User: The target is gas vesicle protein G1 from Halobacterium salinarum.

Target sequence: MFIIDDLFVSPFFSLLDILQTMALDEMYDTKSIRDDIKENQLLYEVGERSDEEYQQRKQALESQLEMAEQVQEQMRDRMEVKK

Starting binder: SHELVRILEELRDRLEALLRRAENRSDSELRDISRELRRIIREIVRVADNEFAKEFLRKLERVADKYPEDGEVLIDAIYPNIGVANFLIKKAAQ

Predicted structure:
């Protein structure tokens, strides 16, 4: 049996649960961003992307990765405080 | 730019002050903390020149709005917000 009221008032929801609720977990996932970078390179090498599209996507993805890494650093600090 | 860096550093300082306030809050302060967080987020979004960062910050604003009386959720939202601010400051300083 679950007790919804206990779950609703818990002060210790993990940061991961909050991110899932916000649908932000994909934006934090540096592995997925790195996979997208690899895919962009592959599509360029096989002729599926123009020079301009390749460079625009590369720049955007590298910027995304940089932000995600900075955010993960801050979240690691939070997780250490909660312990 | 020099001015953008200053604006972002001030907003980050406000986030850090808000974090300390949230860590030492009484329950009666929680809605005020949520409101101030959402205000700071909107100010960062107004000056940010990165659409990915803006989308992320708008989602953090929605979390603060959805859980305005949950101190741990508000603290959890401030940390990644500081991360985005630091990223934006770094990019603006280039």
């Amino acid at each position: 049996m679950f007790i919804i009221d206990d779950l609703f008032v818990s002060p210790f929801f993990s940061l991961l649960d909050i991110l899932q609720t916000m649908a932000l977990d994909e934006m934090y996932d540096t592995k997925s961003i790195r996979d997208d970078i690899k895919e962009n390179q592959l599509l360029y090498e096989v002729g599926e992307r123009s020079d301009e599209e390749y460079q625009q996507r590369k720049q955007a993805l590298e910027s995304q990765l940089e932000m995600a890494e900075q955010v993960q650093e801050q979240m690691r600090d939070r997780m250490e405080v909660k312990k | 730019s020099h001015e953008l860096v200053r604006i972002l550093e001030e907003l980050r300082d406000r986030l850090e002050a808000l974090l300390r306030r949230a860590e030492n809050r009484s329950d009666s302060e929680l809605r005020d903390i949520s409101r101030e967080l959402r205000r700071i987020i909107r100010e960062i979004v107004r000056v940010a020149d990165n659409e990915f960062a803006k989308e992320f910050l708008r989602k953090l604003e929605r979390v603060a709005d959805k859980y305005p009386e949950d101190g741990e959720v508000l603290i959890d939202a401030i940390y990644p917000n500081i991360g985005v601010a630091n990223f934006l400051i770094k990019k603006a300083a280039q």

All structures and binding effects here are computed predictions rather than experimental measurements.

The first design is Asp76Tyr. Binder Asp76, in helix 4, touches target Leu15 and Ile18 and forms salt bridges with Arg78 and Lys82. What happens?

Advisor: Computed binding goes down, so the starting binder remains the reference, the best design so far. Tyr76 rests against target Leu15 and Met79. A neutral ring cannot replace the salt bridges, which probably accounts for the loss.

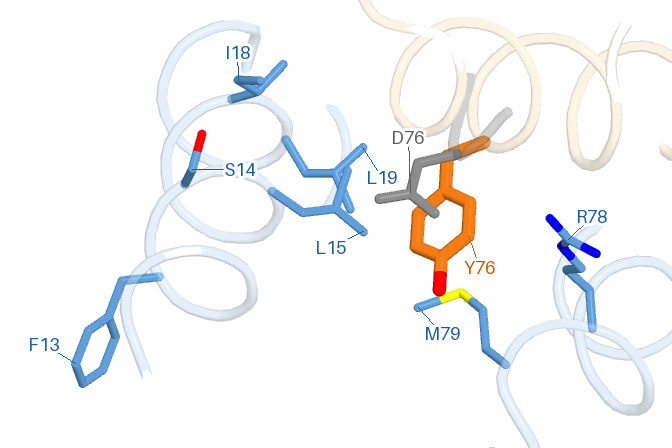
Asp76Tyr, with the old side chain gray, the new one orange, and target residues including Leu15, Arg78 and Met79 blue. Only one of the repeated predictions is pictured each time, with dashes for its possible hydrogen bonds; only those that persist from model to model count as bonds in the text.

User: What about Gly83His + Lys91Asn, in helix 4? Gly83 only grazes target Gln70, Val71 and Gln74, while Lys91 pairs with target Glu66.

Advisor: This is expected to be a far weaker binder, and no reliable bound arrangement emerges. Histidine may crowd the target helix where glycine leaves room, and asparagine gives up a charge pair, but their effects cannot be separated.

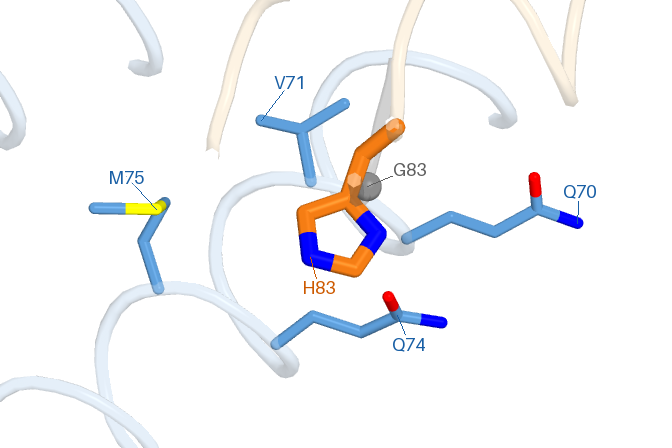
Gly83His beside target Gln70, Val71 and Gln74.

User: Binder Tyr79, also in helix 4, lies against target Asp77 and Arg78. How does Tyr79His fare?

Advisor: It lowers computed binding. His79 keeps target Arg78 but not Asp77, and binder Asp76 loses its salt bridge to target Lys82. The smaller ring may cover this patch less well.

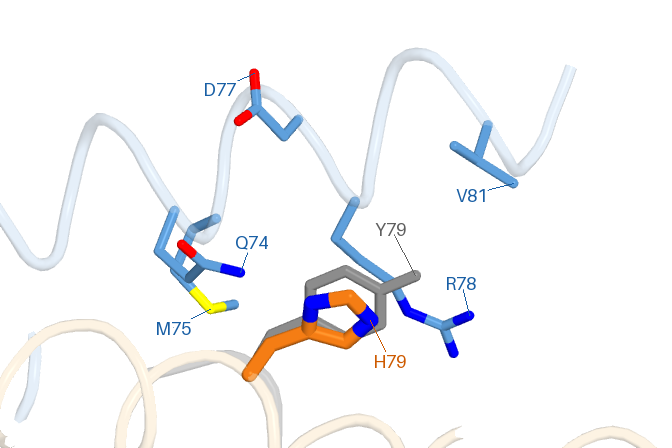
Tyr79His near target Asp77 and Arg78.

User: And Tyr79Phe, which removes only the hydroxyl from that residue?

Advisor: A weaker binder is predicted here too. Phe79 touches target Arg78 and Lys82 but misses Asp77, suggesting that the hydroxyl helps tyrosine span this polar surface.

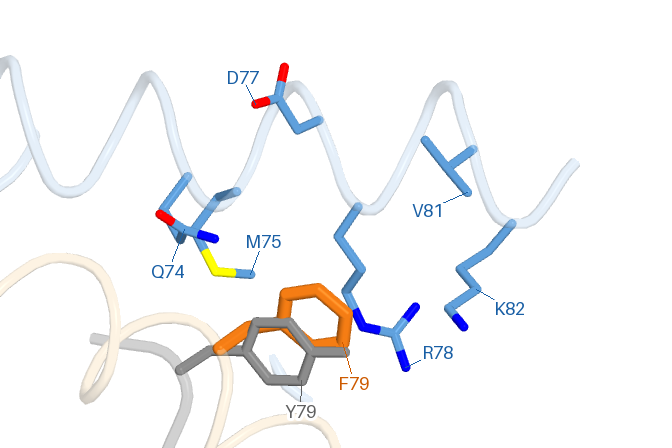
Tyr79Phe with target Asp77, Arg78 and Lys82.

User: Phe56, in binder helix 3, sits among target Leu24, Met27, Tyr28, Met67 and Val71. What does Phe56Tyr do?

Advisor: Computed binding stays about level, and the reference is unchanged. Tyr56 keeps the same neighbors, now with a hydrogen bond to target Tyr28. The ring probably does the main work, and the bond may only repay the cost of taking a hydroxyl out of water.

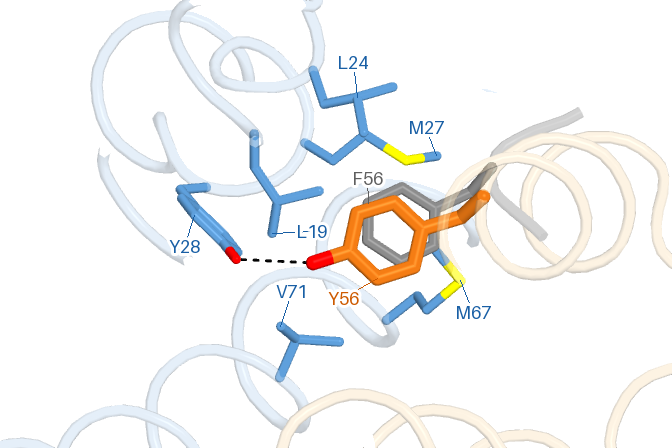
Phe56Tyr among target Leu24, Met27, Tyr28, Met67 and Val71.

User: How about Ile82His? This helix 4 isoleucine leans on target Gln74.

Advisor: Computed binding goes down sharply, and the binder cannot be placed with confidence. One possibility is that a polar ring substitutes poorly for isoleucine's nonpolar packing, though the old contact alone does not explain so large a drop.

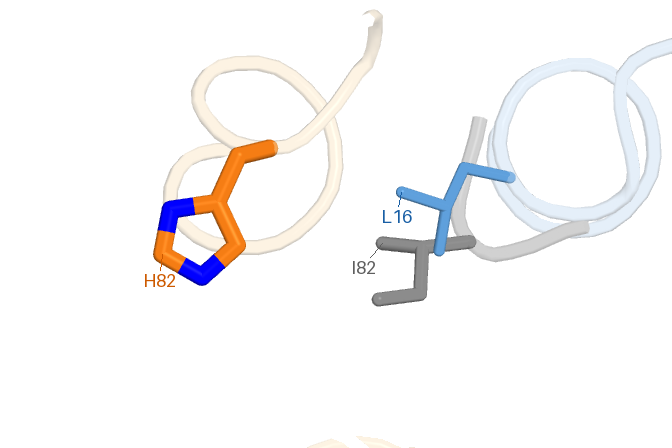
Ile82His, with the old binder laid onto the new pose and target Leu16 drawn.

User: Ala53Val + Val84Ile enlarges residues in helices 3 and 4. Val84 contacts target Met67, which Ala53 just brushes. What is the result?

Advisor: The design is expected to bind more weakly. Both new residues meet target Met67 and Ile84 also reaches Val71, but the binder shifts and its Asn50 loses a hydrogen bond to target Ser63. The combined bulk may be more than this spot accommodates.

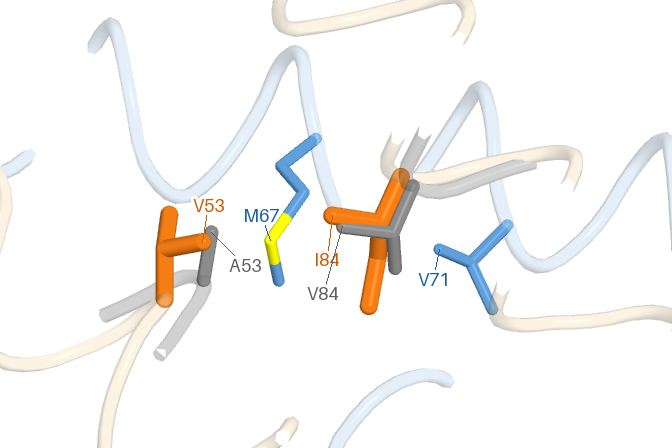
Ala53Val + Val84Ile beside target Met67 and Val71.

User: Back at binder Tyr79, over target Asp77 and Arg78, what does Tyr79Glu give?

Advisor: Computed binding falls. Glu79 forms salt bridges with target Arg78 and Lys82, but binder Glu72 and Ile75 both lose hold of Arg78. The new charge seems to compete for an arginine that is already engaged, and the Asp77 contact is gone again.

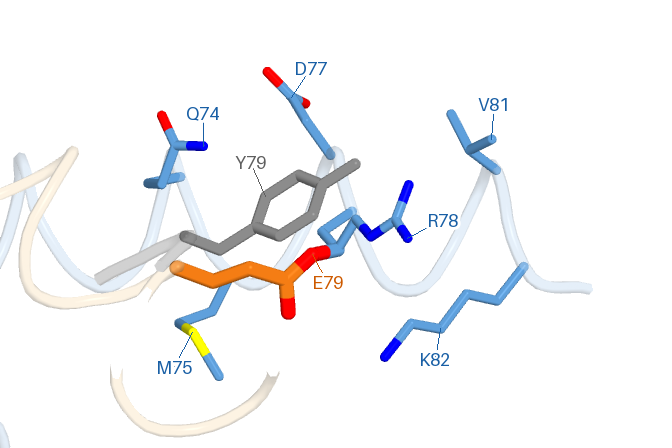
Tyr79Glu near target Asp77, Arg78 and Lys82.

User: And its uncharged counterpart, Tyr79Gln?

Advisor: That is also predicted to be a weaker binder. Gln79 hydrogen-bonds to target Gln74 and touches Met75 and Arg78, while the binder moves and its Glu72 salt bridge breaks. None of these replacements keeps target Asp77, so tyrosine's full ring and hydroxyl plausibly fit best.

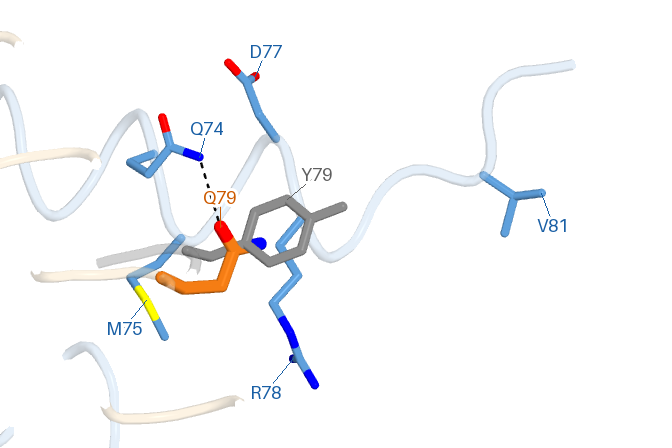
Tyr79Gln with target Gln74, Met75 and Arg78.

User: Consider Glu55Tyr + Phe87Trp. Glu55, in helix 3, touches target Met27, and Phe87, in helix 4, covers target Glu66, Met67 and Gln70.

Advisor: There is little change in computed binding, so neither mutation is kept. In a shifted pose, Trp87 adds target Ser63 to the old contacts, while Tyr55 has no stable partner. Gains and losses may cancel.

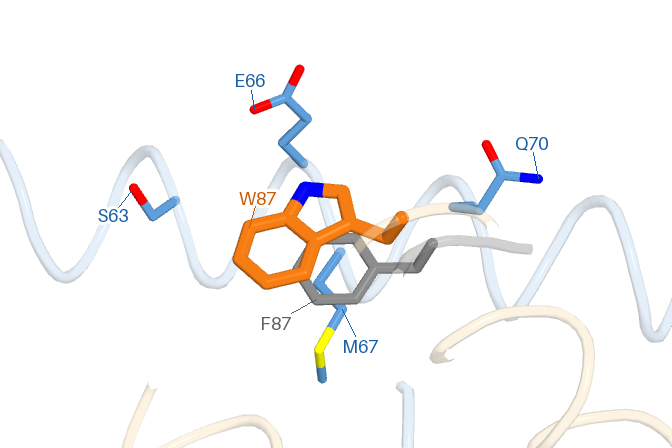
Phe87Trp against target Ser63, Glu66, Met67 and Gln70.

User: What about Phe56Tyr + Pro80Met? Phe56 occupies the patch around target Leu24, Tyr28 and Met67, and Pro80, in helix 4, hardly reaches target Val71.

Advisor: Computed binding goes up, and this design becomes the reference. Met80 settles against target Leu24, Val71 and Met75, Tyr56 touches Tyr28, Met67 and Val71, and binder Asn86 gains a hydrogen bond to target Gln74. Since Phe56Tyr alone is neutral, Pro80Met is the likely driver, perhaps together with the tyrosine. Flexible methionine can fill hydrophobic space that proline leaves empty, and removing proline may also steady the helix.

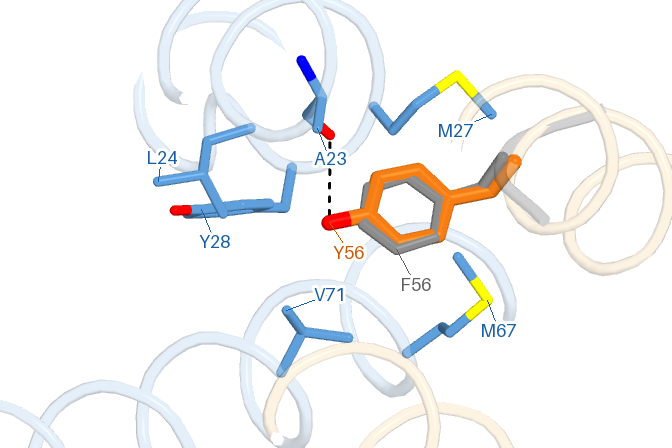
Phe56Tyr with target Leu24, Tyr28, Met67 and Val71.

User: In this reference, neither Ile7 in helix 1 nor Val63 in helix 3 consistently touches the target. What does Ile7Ala + Val63Ile do?

Advisor: Predicted binding is about the same, and the reference stands. Ala7 stays out of the interface. Ile63 reaches target Leu19, but binder Met80 loses target Val71, possibly an even trade.

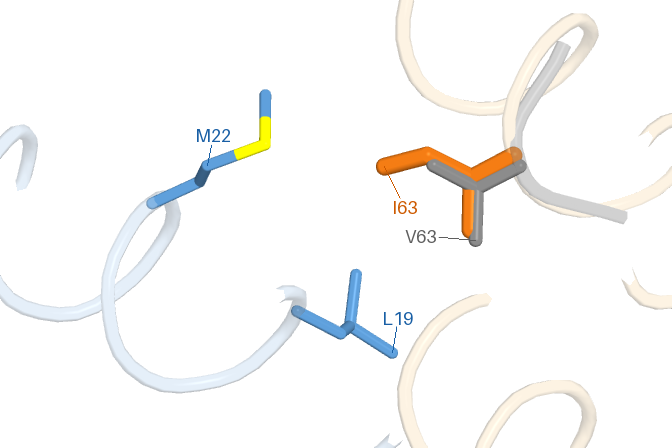
Val63Ile near target Leu19 and Met22.

User: Phe52, in binder helix 3, contacts target Met27, Gln64 and Met67. How does Phe52Tyr compare?

Advisor: It is expected to be a slightly stronger binder and is carried forward as the reference. Tyr52 keeps target Gln64 and Met67, and binder Lys90 gains a salt bridge to target Glu66. A hydroxyl may suit this partly polar site, though the contacts give no clear cause.

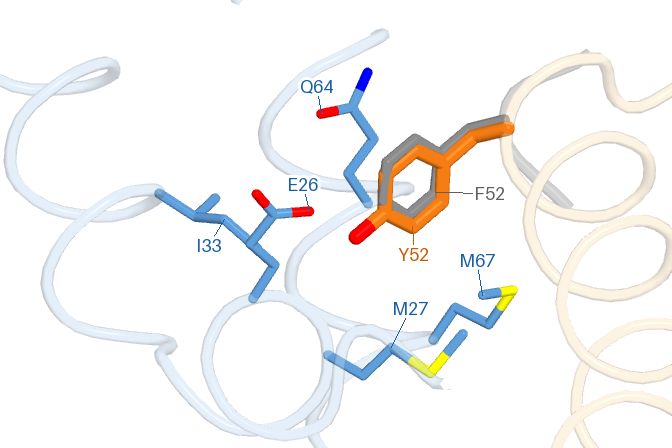
Phe52Tyr beside target Met27, Gln64 and Met67.

User: Then Leu37Gln + Tyr52Thr? Leu37, in helix 2, has no regular target partner, and Tyr52 lies on target Gln64 and Met67.

Advisor: Computed binding holds roughly steady, so the reference keeps Leu37 and Tyr52. Gln37 makes no lasting contact. Thr52 retains both neighbors and hydrogen-bonds to target Ser63, while the binder shifts and its Lys90 salt bridge disappears. Position 52 apparently can do without a ring.

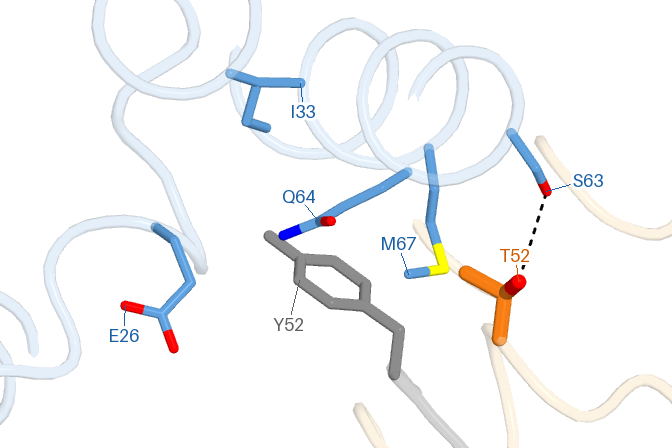
Tyr52Thr with target Ser63, Gln64 and Met67.

User: Glu16Lys + Glu43Asp alters helices 1 and 2, where neither glutamate steadily engages the target. Does it matter?

Advisor: The design is expected to bind about equally well and is not adopted. The pose moves somewhat, but both new residues remain outside the interface, which probably explains the flat result.

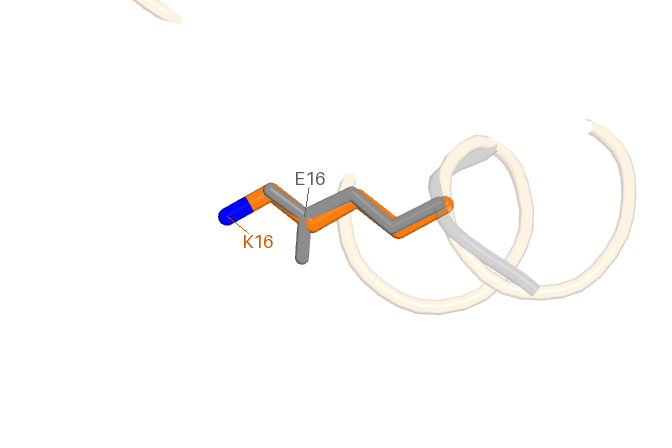
Glu16Lys, with no target residue close enough to draw.

User: What happens with Val84Phe + Phe87Met, in helix 4? Both old residues touch target Met67, and Phe87 also meets Glu66 and Gln70.

Advisor: Computed binding drops steeply, leaving no trustworthy model of the complex. Both designs that enlarge Val84 do worse, which hints at tight space near target Met67. Each has a second mutation, however, and losing the Phe87 ring could matter as much.

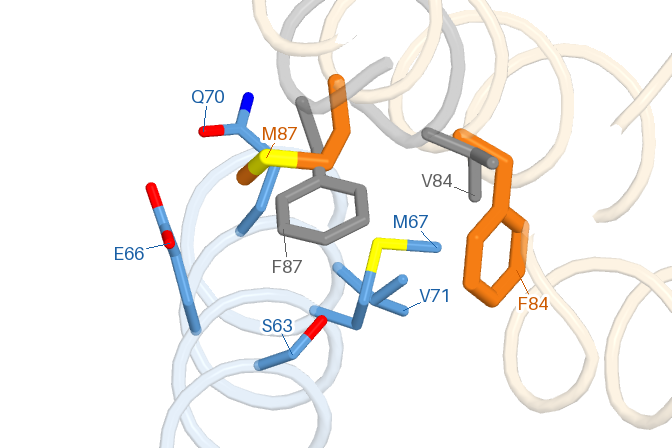
Val84Phe + Phe87Met near target Glu66, Met67, Gln70 and Val71.

User: And Leu4Glu + Val73Ile? In the reference, neither Leu4 in helix 1 nor Val73 in helix 4 holds a stable target contact.

Advisor: Computed binding rises, making this the reference. Ile73 touches target Ile18, while Glu4 stays off the target. Isoleucine's extra carbon plausibly closes a hydrophobic gap, although no design separates the two mutations.

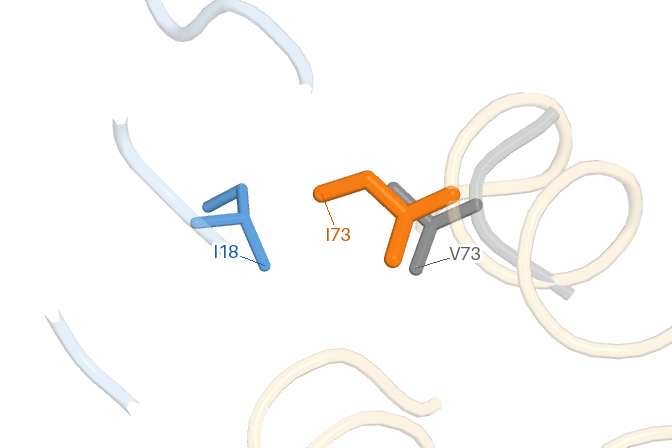
Val73Ile beside target Ile18.

User: Which design is best overall, and what does this target want from a binder?

Advisor: The best is Leu4Glu + Phe52Tyr + Phe56Tyr + Val73Ile + Pro80Met. It is expected to be a far stronger binder than the start, and its interface is modelled with confidence.

Final sequence: SHEEVRILEELRDRLEALLRRAENRSDSELRDISRELRRIIREIVRVADNEYAKEYLRKLERVADKYPEDGEILIDAIYMNIGVANFLIKKAAQ

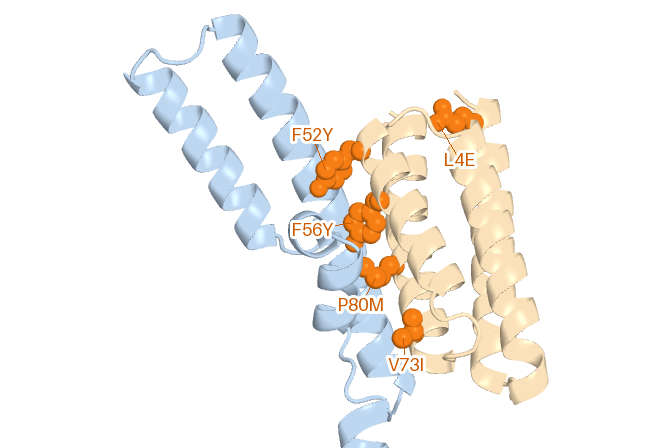
The whole final complex, with the target pale blue, the binder pale orange and the side chains that differ from the start as orange spheres.

The predictions favor a hydrophobic center built from binder helices 3 and 4. Position 56 takes either phenylalanine or tyrosine against target Leu24, Met27, Met67 and Val71. Position 80 suits a long, flexible nonpolar side chain, with methionine reaching target Leu19, Tyr28, Val71 and Met75 in the final design. Isoleucine at 73 probably helps by meeting target Ile18, and position 52 is tolerant, with tyrosine slightly ahead of phenylalanine.

Around that center, they favor keeping binder Glu72 and Asp76 acidic to pair with target Arg78, and Tyr79 to span target Asp77 and Arg78. They also support retaining binder Ile82 against target Gln74.

The changes to avoid are tyrosine at 76, histidine at 82, and histidine, phenylalanine, glutamate or glutamine at 79. Paired mutations argue, less firmly, against adding bulk at binder Ala53, Gly83 or Val84, and against giving up the Phe87 ring or the Lys91 charge. A new salt bridge or hydrogen bond does not by itself raise computed binding, especially when it displaces contacts already in place.